# A nanobody on the sheet and loops of ClpS

The surface that this nanobody covers on ClpS, the ATP-dependent Clp protease adapter protein, consists of beta strands, two adjoining loops and one flank of a helix. Two tryptophans lie among its polar and aliphatic side chains. All structures and binding outcomes described here come from computation, not measurement.

Target sequence: MGVMSIALPDVDREVQQRESPEHPAVWQTVVWNDPVNLMSYVVHVFRSYFGFSTDRATALMMDVHERGHAVVAEGPREQMELHAQAMHDYGLWATVRRIPR

Starting nanobody: EVQLVESGGGLVQAGGSLRLFCAASGFTVSGASIAWLRQAPGKRREWVALIVSNGHTEYADSVKDRFTISRDNAKNTVSLQMNSLKPEDTAIYFCARNAKPGTLLWGQGTQVTVSS

Predicted complex (target, then binder):
């Protein structure tokens, strides 16, 4: 970084968090643990709705059970919200969160 | 029987506040994961806030820093404090919990209308 950048006019106030239109946010669907649903039912939902292999669905279910939650999808906001709604239809709690890129 | 009853809805001007209550009967809220969801006219029902059994809270991006979900174990209620309300917050608000494997239990809902 050259000394030439010092010659530019300085902005007195910084905005610490700016989202650029060039870097759209990635959204996640997160499934949360609950004391009602059986582990085998959670695996069934992950396989049936997302089409995961048994190994992947089981690993994600173990995250839900042991860590309290698991990320089951990433992508555009609208699709992640549709996934969360589908989880609610299956009787699982799911949320949508933005991750900064 | 297990029931959830929402209350506290009403008409409020934009920028105002409301507090919603979800009264539980037939179970204790302290061991449950409970969510608030809402449905605006012509739209699908969407989640708003979740309080997990261990006390963790999660919020939809559209309501972060404006809404607060909390649990009152002594009154066996969950509440939703809604600040800085906007017309787009207008909806029927529902609370819900896991009832049986594969099934959520919903209340009947309480209307919130935010006028501009």
């Amino acid at each position: 970084m050259g000394v030439m950048s010092i010659a530019l006019p300085d902005v007195d106030r910084e905005v610490q968090q700016r989202e650029s239109p060039e870097h759209p946010a990635v959204w996640q669907t997160v499934v949360w643990n609950d004391p009602v649903n059986l582990m085998s039912y959670v695996v069934h939902v992950f396989r049936s709705y997302f089409g995961f292999s048994t190994d992947r669905a089981t690993a994600l279910m173990m995250d839900v059970h042991e860590r309290g939650h698991a990320v089951v999808a990433e992508g555009p906001r609208e699709q992640m919200e549709l996934h969360a709604q589908a989880m609610h239809d299956y009787g699982l709690w799911a949320t949508v969160r933005r991750i900064p890129r | 029987e297990v029931q959830l009853v929402e209350s506290g809805g009403g008409l409020v001007q934009a920028g105002g506040s409301l507090r919603l209550f979800c009264a539980a009967s037939g179970f204790t809220v302290s061991g449950a994961s409970i969510a608030w969801l809402r449905q605006a006219p012509g739209k699908r029902r969407e989640w708003v806030a979740l309080i997990v059994s261990n006390g963790h809270t999660e919020y939809a991006d559209s309501v972060k820093d404006r809404f607060t979900i909390s649990r009152d174990n002594a009154k066996n209620t969950v509440s939703l404090q809604m600040n800085s309300l906007k017309p787009e917050d207008t909806a029927i608000y529902f609370c819900a919990r896991n009832a049986k494997p594969g099934t959520l239990l919903w209340g009947q809902g309480t209307q919130v209308t935010v006028s501009s």

Numbering runs sequentially along each chain and follows no antibody scheme. Every swap is made in the binder, on the running best, which is initially the starting design.

In the starting model, binder Ser33, Ala35, Leu37, Leu50, Ala96, Asn98 and Leu104 surround target Trp93. The binder's CDR2 loop covers target Trp32, its CDR3 loop reaches target Val36 and Asn37, and its framework meets the helix and sheet.

## CDR3 and the flank of CDR2

Carrying p.Gly102Glu, the binder is predicted to underperform the running best by a wide margin. Gly102, in CDR3, makes a backbone hydrogen bond to target Asn37, whereas the variant has no dependable docked position. A charged side chain may be hard to accommodate so near target Tyr41 and Tyr90.

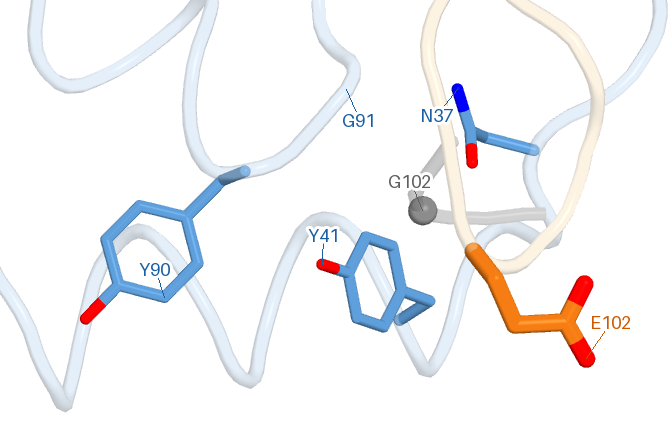
The p.Gly102Glu variant is laid onto the earlier pose near target Asn37, Tyr41 and Tyr90, with the old side chain gray, the new one orange and target residues blue. Dashes in these pictures mark polar contacts in a single prediction; the text counts only contacts that most of the models share.

Under p.Ala96Val + p.Gly102Leu, predicted affinity falls steeply. Both CDR3 swaps add bulk, one where Ala96 rests against target Trp93 and the other at the backbone bond to target Asn37. No reliable complex emerges. Crowding of the tryptophan is plausible, but the two effects cannot be separated.

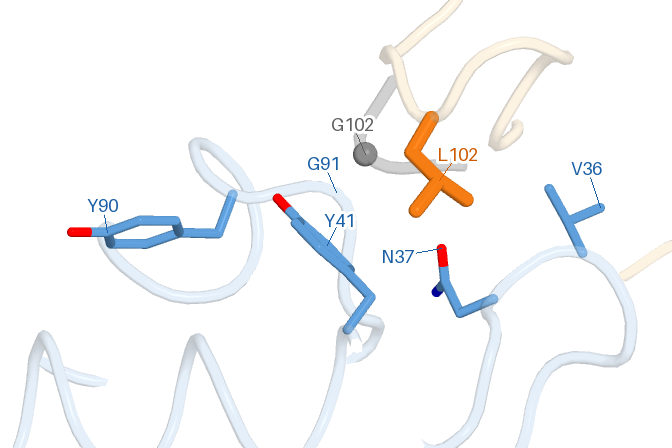
The p.Gly102Leu swap is shown with target Val36, Asn37 and Tyr41.

If p.Glu58Val + p.Pro101Lys is tested, it is expected to come out far behind the running best. Glu58 in CDR2 lies against target Trp32, and Pro101 in CDR3 against target Val36. The variant's placement is uncertain. Shortening the first side chain or losing the proline's rigidity could each be responsible.

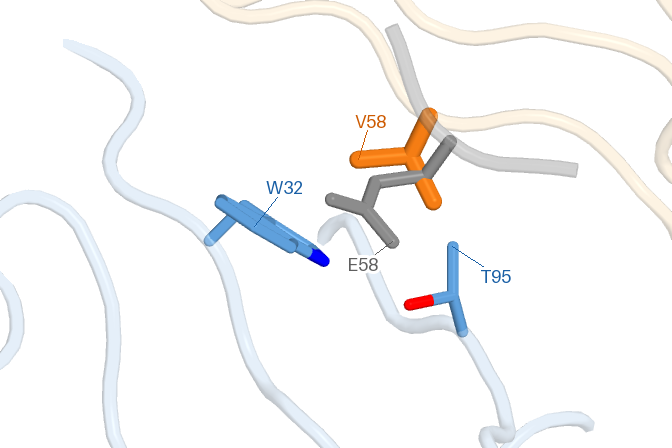
The p.Glu58Val swap is shown with target Trp32 and Thr95.

Upon p.Asn98Lys, the modelled complex forms much less readily. Asn98 in CDR3 hydrogen-bonds to target Trp93 and the backbone of target Gly91, while touching target Asp34 and Val36. With lysine, no convincing arrangement is found. A compact amide both donates and accepts hydrogen bonds, and a long, charged donor probably cannot take its place.

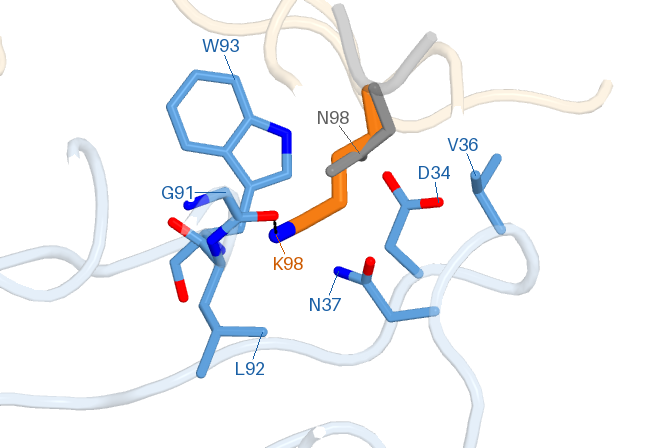
The p.Asn98Lys swap is shown with target Asp34, Val36, Gly91 and Trp93.

In the computed complex, the p.Lys100Ser variant binds more favorably than the running best. Lysine and serine alike only graze target Val36 and Asn37 from this CDR3 position, but binder Ser53 gains a contact with target Pro35. The local contacts do not explain the improvement, although removing a long, mobile side chain may help the loop settle. The swap is carried forward.

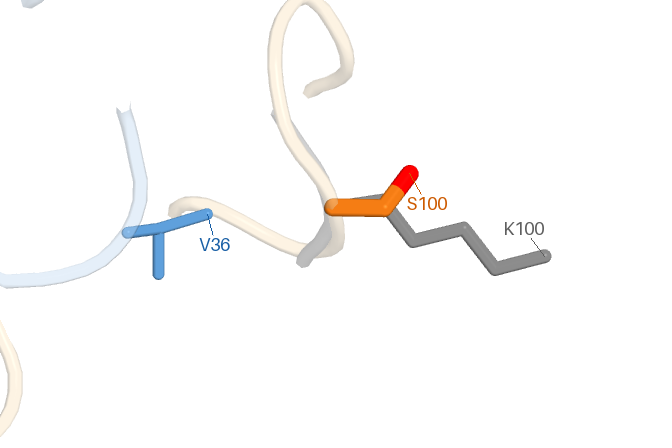
The p.Lys100Ser swap is shown with target Val36.

In the p.Asn98Thr + p.Leu104Thr variant, the predicted association is much weaker than in the running best. The swaps remove Asn98's amide and shorten Leu104, which lies against target His88, Gly91 and Trp93. The candidate finds no settled position. Two CDR3 contacts with the same tryptophan change together, so neither can be assigned the loss.

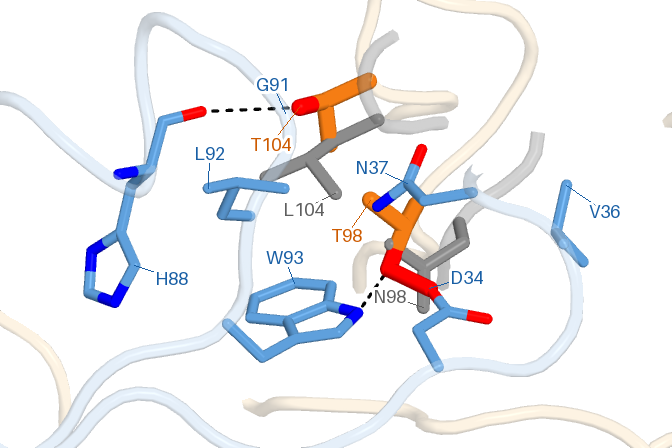
The p.Asn98Thr + p.Leu104Thr swaps are shown with target Val36, His88, Gly91 and Trp93.

## The three CDRs beside the target's loops

With p.Ser33Met, the binder is expected to fall well short of the running best. Binder Ser33, in CDR1, hydrogen-bonds through its backbone to target Trp93, and the methionine variant cannot be placed with confidence. Methionine has the same backbone groups, which suggests that its long, nonpolar side chain fits poorly beside target Asn33 and Asp34.

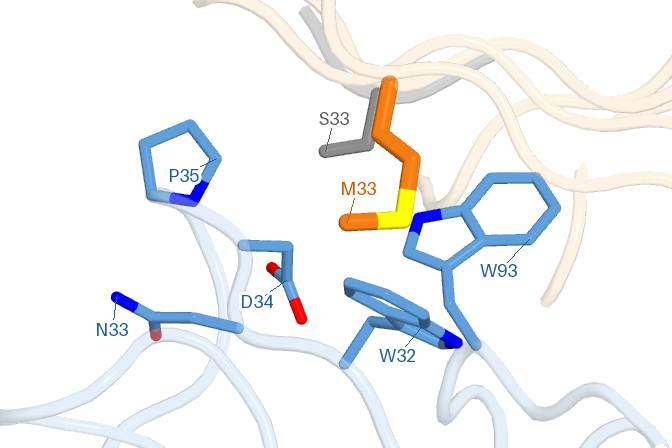
The p.Ser33Met swap is shown with target Asn33, Asp34 and Trp93.

Under p.Arg97Asn, computed affinity drops sharply. Arg97 in CDR3 only brushes target Val36 and Trp93, yet its replacement leaves no trustworthy binding geometry. Such slight contacts do not account for the loss. The arginine may instead support the shape of its own loop.

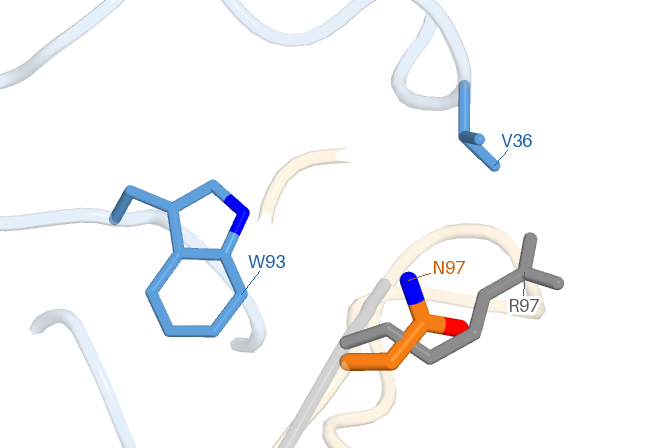
The p.Arg97Asn swap is shown with target Val36 and Trp93.

If p.Ser53Tyr is tested, the prediction puts it ahead of the running best. Ser53 in CDR2 touches only target Pro35. Tyrosine extends along target Asn33, Asp34 and Pro35 and adds a hydrogen bond to that asparagine. A broad ring with a polar tip seems well matched to a loop that offers both proline and polar groups. This candidate becomes the running best.

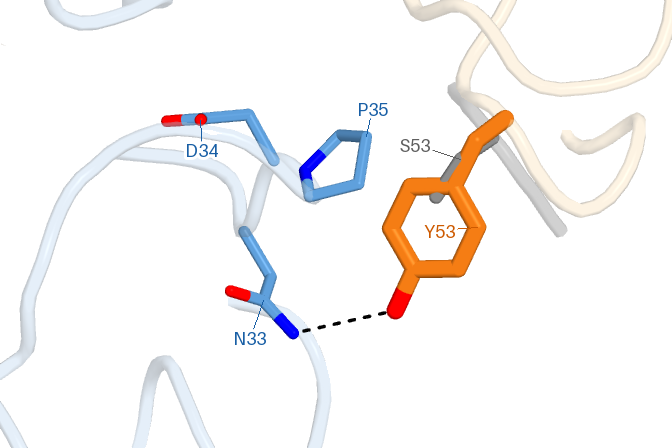
The p.Ser53Tyr swap is shown with target Asn33, Asp34 and Pro35.

Upon p.Ala32Ser + p.Ile34Arg, the complex is predicted to form more readily. Neither original CDR1 residue holds a steady contact with the target. Nor does the new Ser32, and Arg34 merely skims target Trp93.

The larger changes occur elsewhere. Binder Glu46 gains a salt bridge with target Arg77, and binder Ser33 and Asn98 now lean on target Trp93. Binder Ser33 gives up its backbone bond to that tryptophan, Leu37 loses touch with it, and Asp61 leaves target Trp27. The benefit appears to be an indirect reseating of the binder, attributable to neither swap alone. Both are kept.

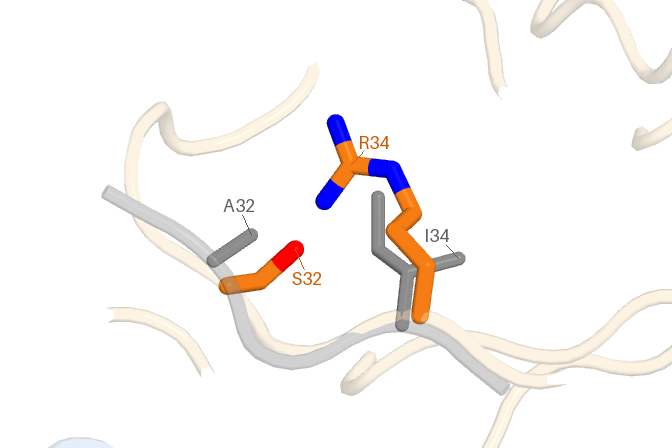
The p.Ala32Ser + p.Ile34Arg swaps are shown with no target residue close enough to be drawn.

## Around target His88, Gly91 and Trp93

In the modelled complex, the p.Leu104Trp variant binds far less favorably than the running best. Leucine nestles against target His88, Gly91 and Trp93, but tryptophan yields no credible docking. Its rigid double ring is probably too large for the space.

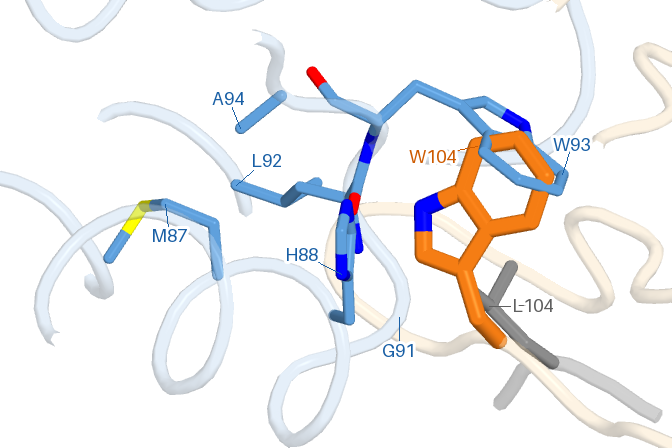
The p.Leu104Trp variant is laid onto the earlier pose beside target His88, Gly91 and Trp93.

In the p.Leu104Ala variant, the computed hold on the target is much weaker than in the running best. Alanine no longer reaches target Trp93 and scarcely meets His88 and Gly91. The salt bridge from binder Glu46 to target Arg77 also disappears. Taken with the tryptophan result, this suggests a site that needs filling but has limited room.

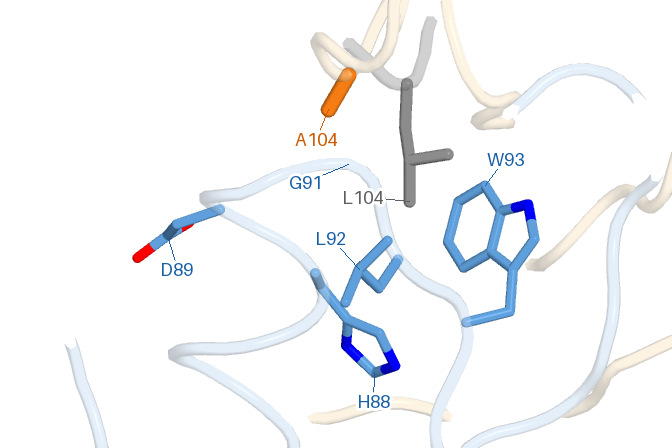
The p.Leu104Ala swap is shown with target His88, Gly91 and Trp93.

Bearing p.Asn98Ser, the binder is predicted to perform far below the running best. Asn98 at this stage touches target Val36 and Trp93 and hydrogen-bonds to the latter. In the variant the binder shifts, and Ser98 bonds to target Arg67 instead. Binder Trp47 and Trp106 lose target Val96 and His88, respectively. Serine is polar, but apparently lacks the reach and geometry to anchor the original arrangement.

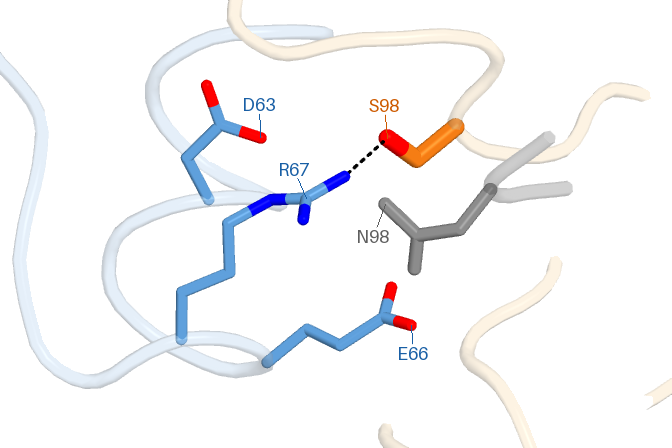
For p.Asn98Ser, the old binder is laid onto the new pose near target Asp63, Glu66 and Arg67.

Under p.Ser33Leu + p.Arg97Val, expected affinity declines greatly. Binder Ser33 sits against target Trp93, which Arg97 barely reaches, and the variant has no well-defined bound position. Each position has already suffered from a different single swap, so either change, or both, could be at fault.

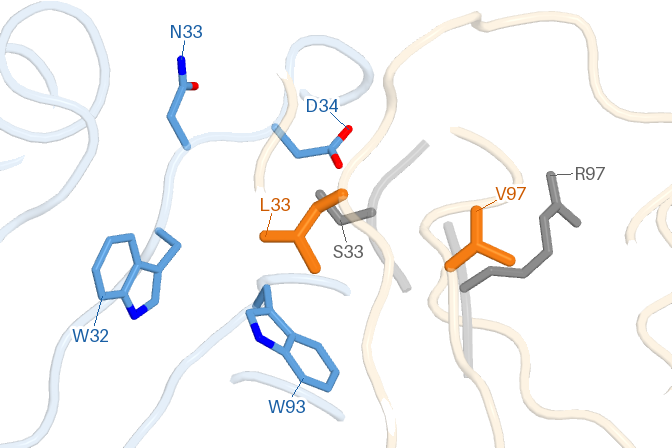
The p.Ser33Leu + p.Arg97Val swaps are shown with target Trp32, Asn33, Asp34 and Trp93.

If p.Asn98Pro is tested, it is predicted to trail the running best by a long way. Proline cannot reproduce the amide's hydrogen bond to target Trp93, and it constrains the backbone. The binder moves, bringing Pro98 against target Met62. Lost with this move are binder Ser33's contact with target Trp93, Arg44's salt bridge to target Glu78 and Tyr53's bond to target Asn33. Asparagine here seems to hold the whole interface in register.

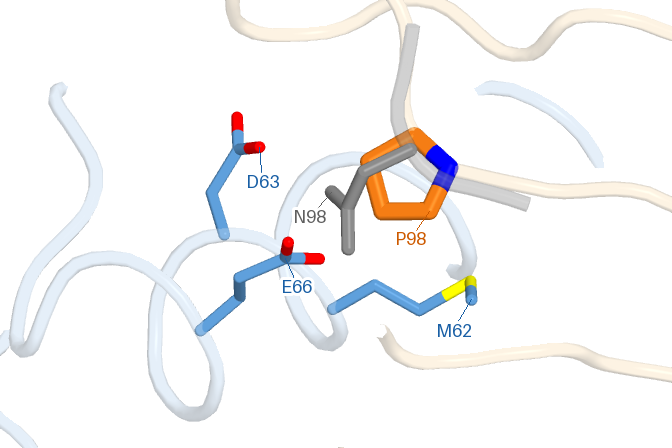
For p.Asn98Pro, the old binder is laid onto the new pose near target Met62, Asp63 and Glu66.

## The rim and center of the tryptophan patch

Upon p.Gly102Ile, the modelled complex forms about as readily as with the running best. Isoleucine meets target Tyr41, and the backbone bond to target Asn37 passes from binder position 102 to Pro101. Binder Ser33 gains a hydrogen bond to target Asp34, while Tyr53 loses its bond to target Asn33. These changes appear to cancel, and glycine is retained. The position can evidently accept a nonpolar side chain in this background, so size alone may not explain the earlier losses there.

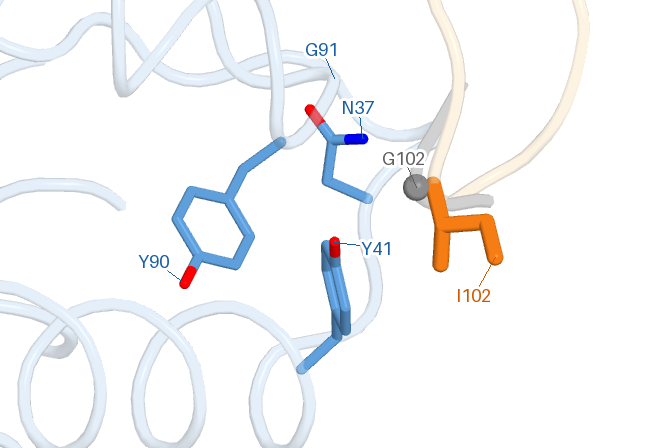
The p.Gly102Ile swap is shown with target Asn37, Tyr41 and Tyr90.

In the predicted complex, the p.Leu50Trp variant binds much less favorably than the running best. Leu50 in CDR2 spans target Trp32, Trp93 and Thr95, whereas the variant has no secure placement. An indole ring likely overfills a space already bounded by two others.

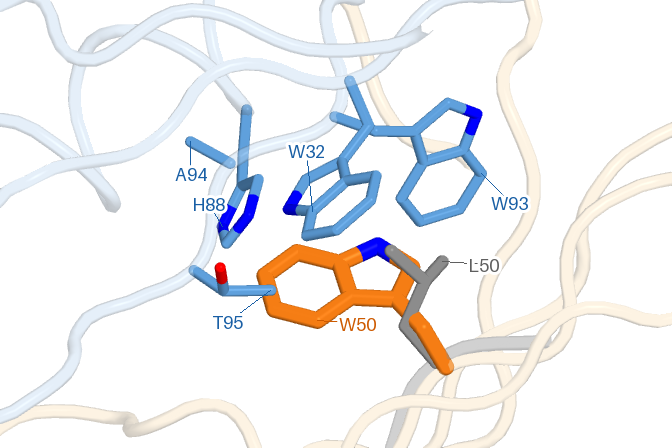
The p.Leu50Trp variant is laid onto the earlier pose beside target Trp32, Trp93 and Thr95.

In the p.Leu104Pro variant, predicted binding is far weaker than in the running best. Proline touches target Asp89 in place of His88, Gly91 and Trp93. Binder Arg45 gains a backbone bond to target Gln85, Trp47 trades target Val96 for His88, and Glu58 reaches target Thr95. Binder Glu46 escapes the like charge of target Glu81 but loses its salt bridge to Arg77. The scattered gains apparently cannot replace leucine's central fit.

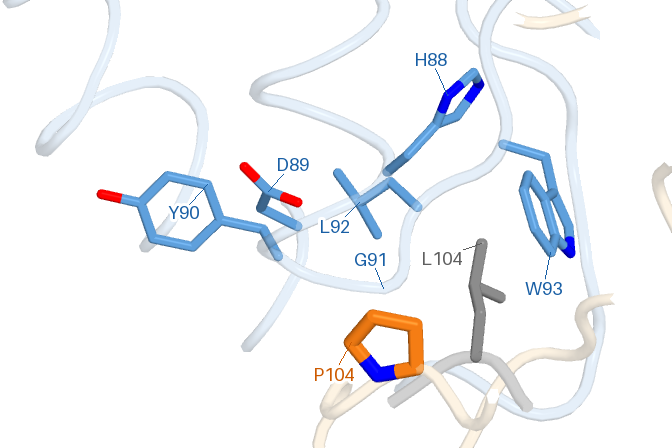
The p.Leu104Pro swap is shown with target His88, Asp89, Gly91 and Trp93.

Carrying p.Ser33Asn, the binder is predicted to outperform the running best. Serine rests against target Trp93. Asparagine preserves that contact, adds one with target Asp34 and hydrogen-bonds to the backbone of target Asn33. Binder Asn98 also gains packing and a hydrogen bond with target Asp34. A short amide seems to satisfy polar groups that methionine and leucine could not, and the swap is kept.

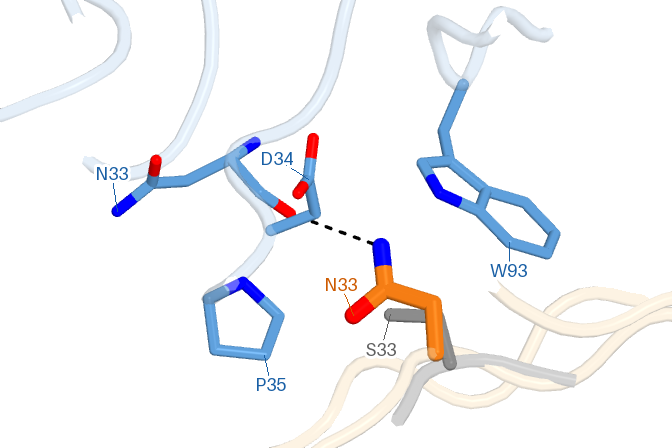
The p.Ser33Asn swap is shown with target Asn33, Asp34, Pro35 and Trp93.

## The assembled interface

The best design overall carries p.Ala32Ser + p.Ser33Asn + p.Ile34Arg + p.Ser53Tyr + p.Lys100Ser. It is predicted to bind far better than the starting nanobody, and its interface is modelled with confidence.

Final nanobody: EVQLVESGGGLVQAGGSLRLFCAASGFTVSGSNRAWLRQAPGKRREWVALIVYNGHTEYADSVKDRFTISRDNAKNTVSLQMNSLKPEDTAIYFCARNASPGTLLWGQGTQVTVSS

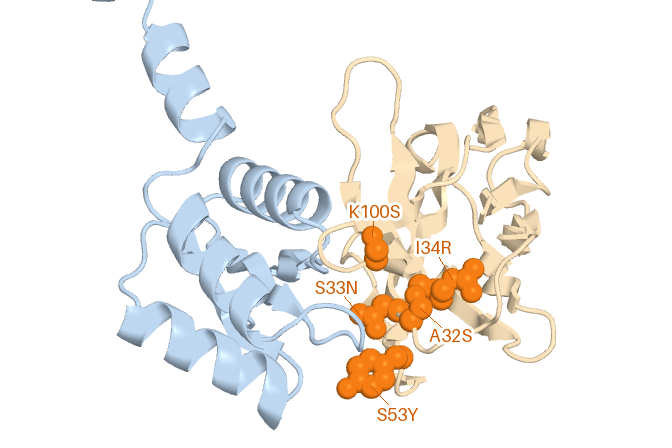
The whole final complex is shown with the target pale blue, the binder pale orange and the side chains that differ from the start as orange spheres.

## What ClpS asks of a binder

The predictions favor a close enclosure of target Trp93. Medium-sized aliphatic side chains suit binder positions 50 and 104, where leucine also reaches target Trp32 and His88, respectively. Small alanines at binder positions 35 and 96 complete the enclosure, although neither is varied alone.

Along the target loop from Asn33 to Asn37, they favor well-placed hydrogen bonds: asparagine at binder positions 33 and 98, tyrosine at 53, and a CDR3 backbone that reaches target Asn37. At the edge of the site, binder Arg44 and Glu46 pair with target Glu78 and Arg77, though their contribution is not isolated. Residues with little direct contact also matter, with the models preferring binder Arg97, Ser100, and Ser32 together with Arg34.

The predictions argue against tryptophan at binder position 50 or 104, shrinking Leu104, replacing Asn98, placing a long nonpolar side chain at 33 and introducing glutamate at 102.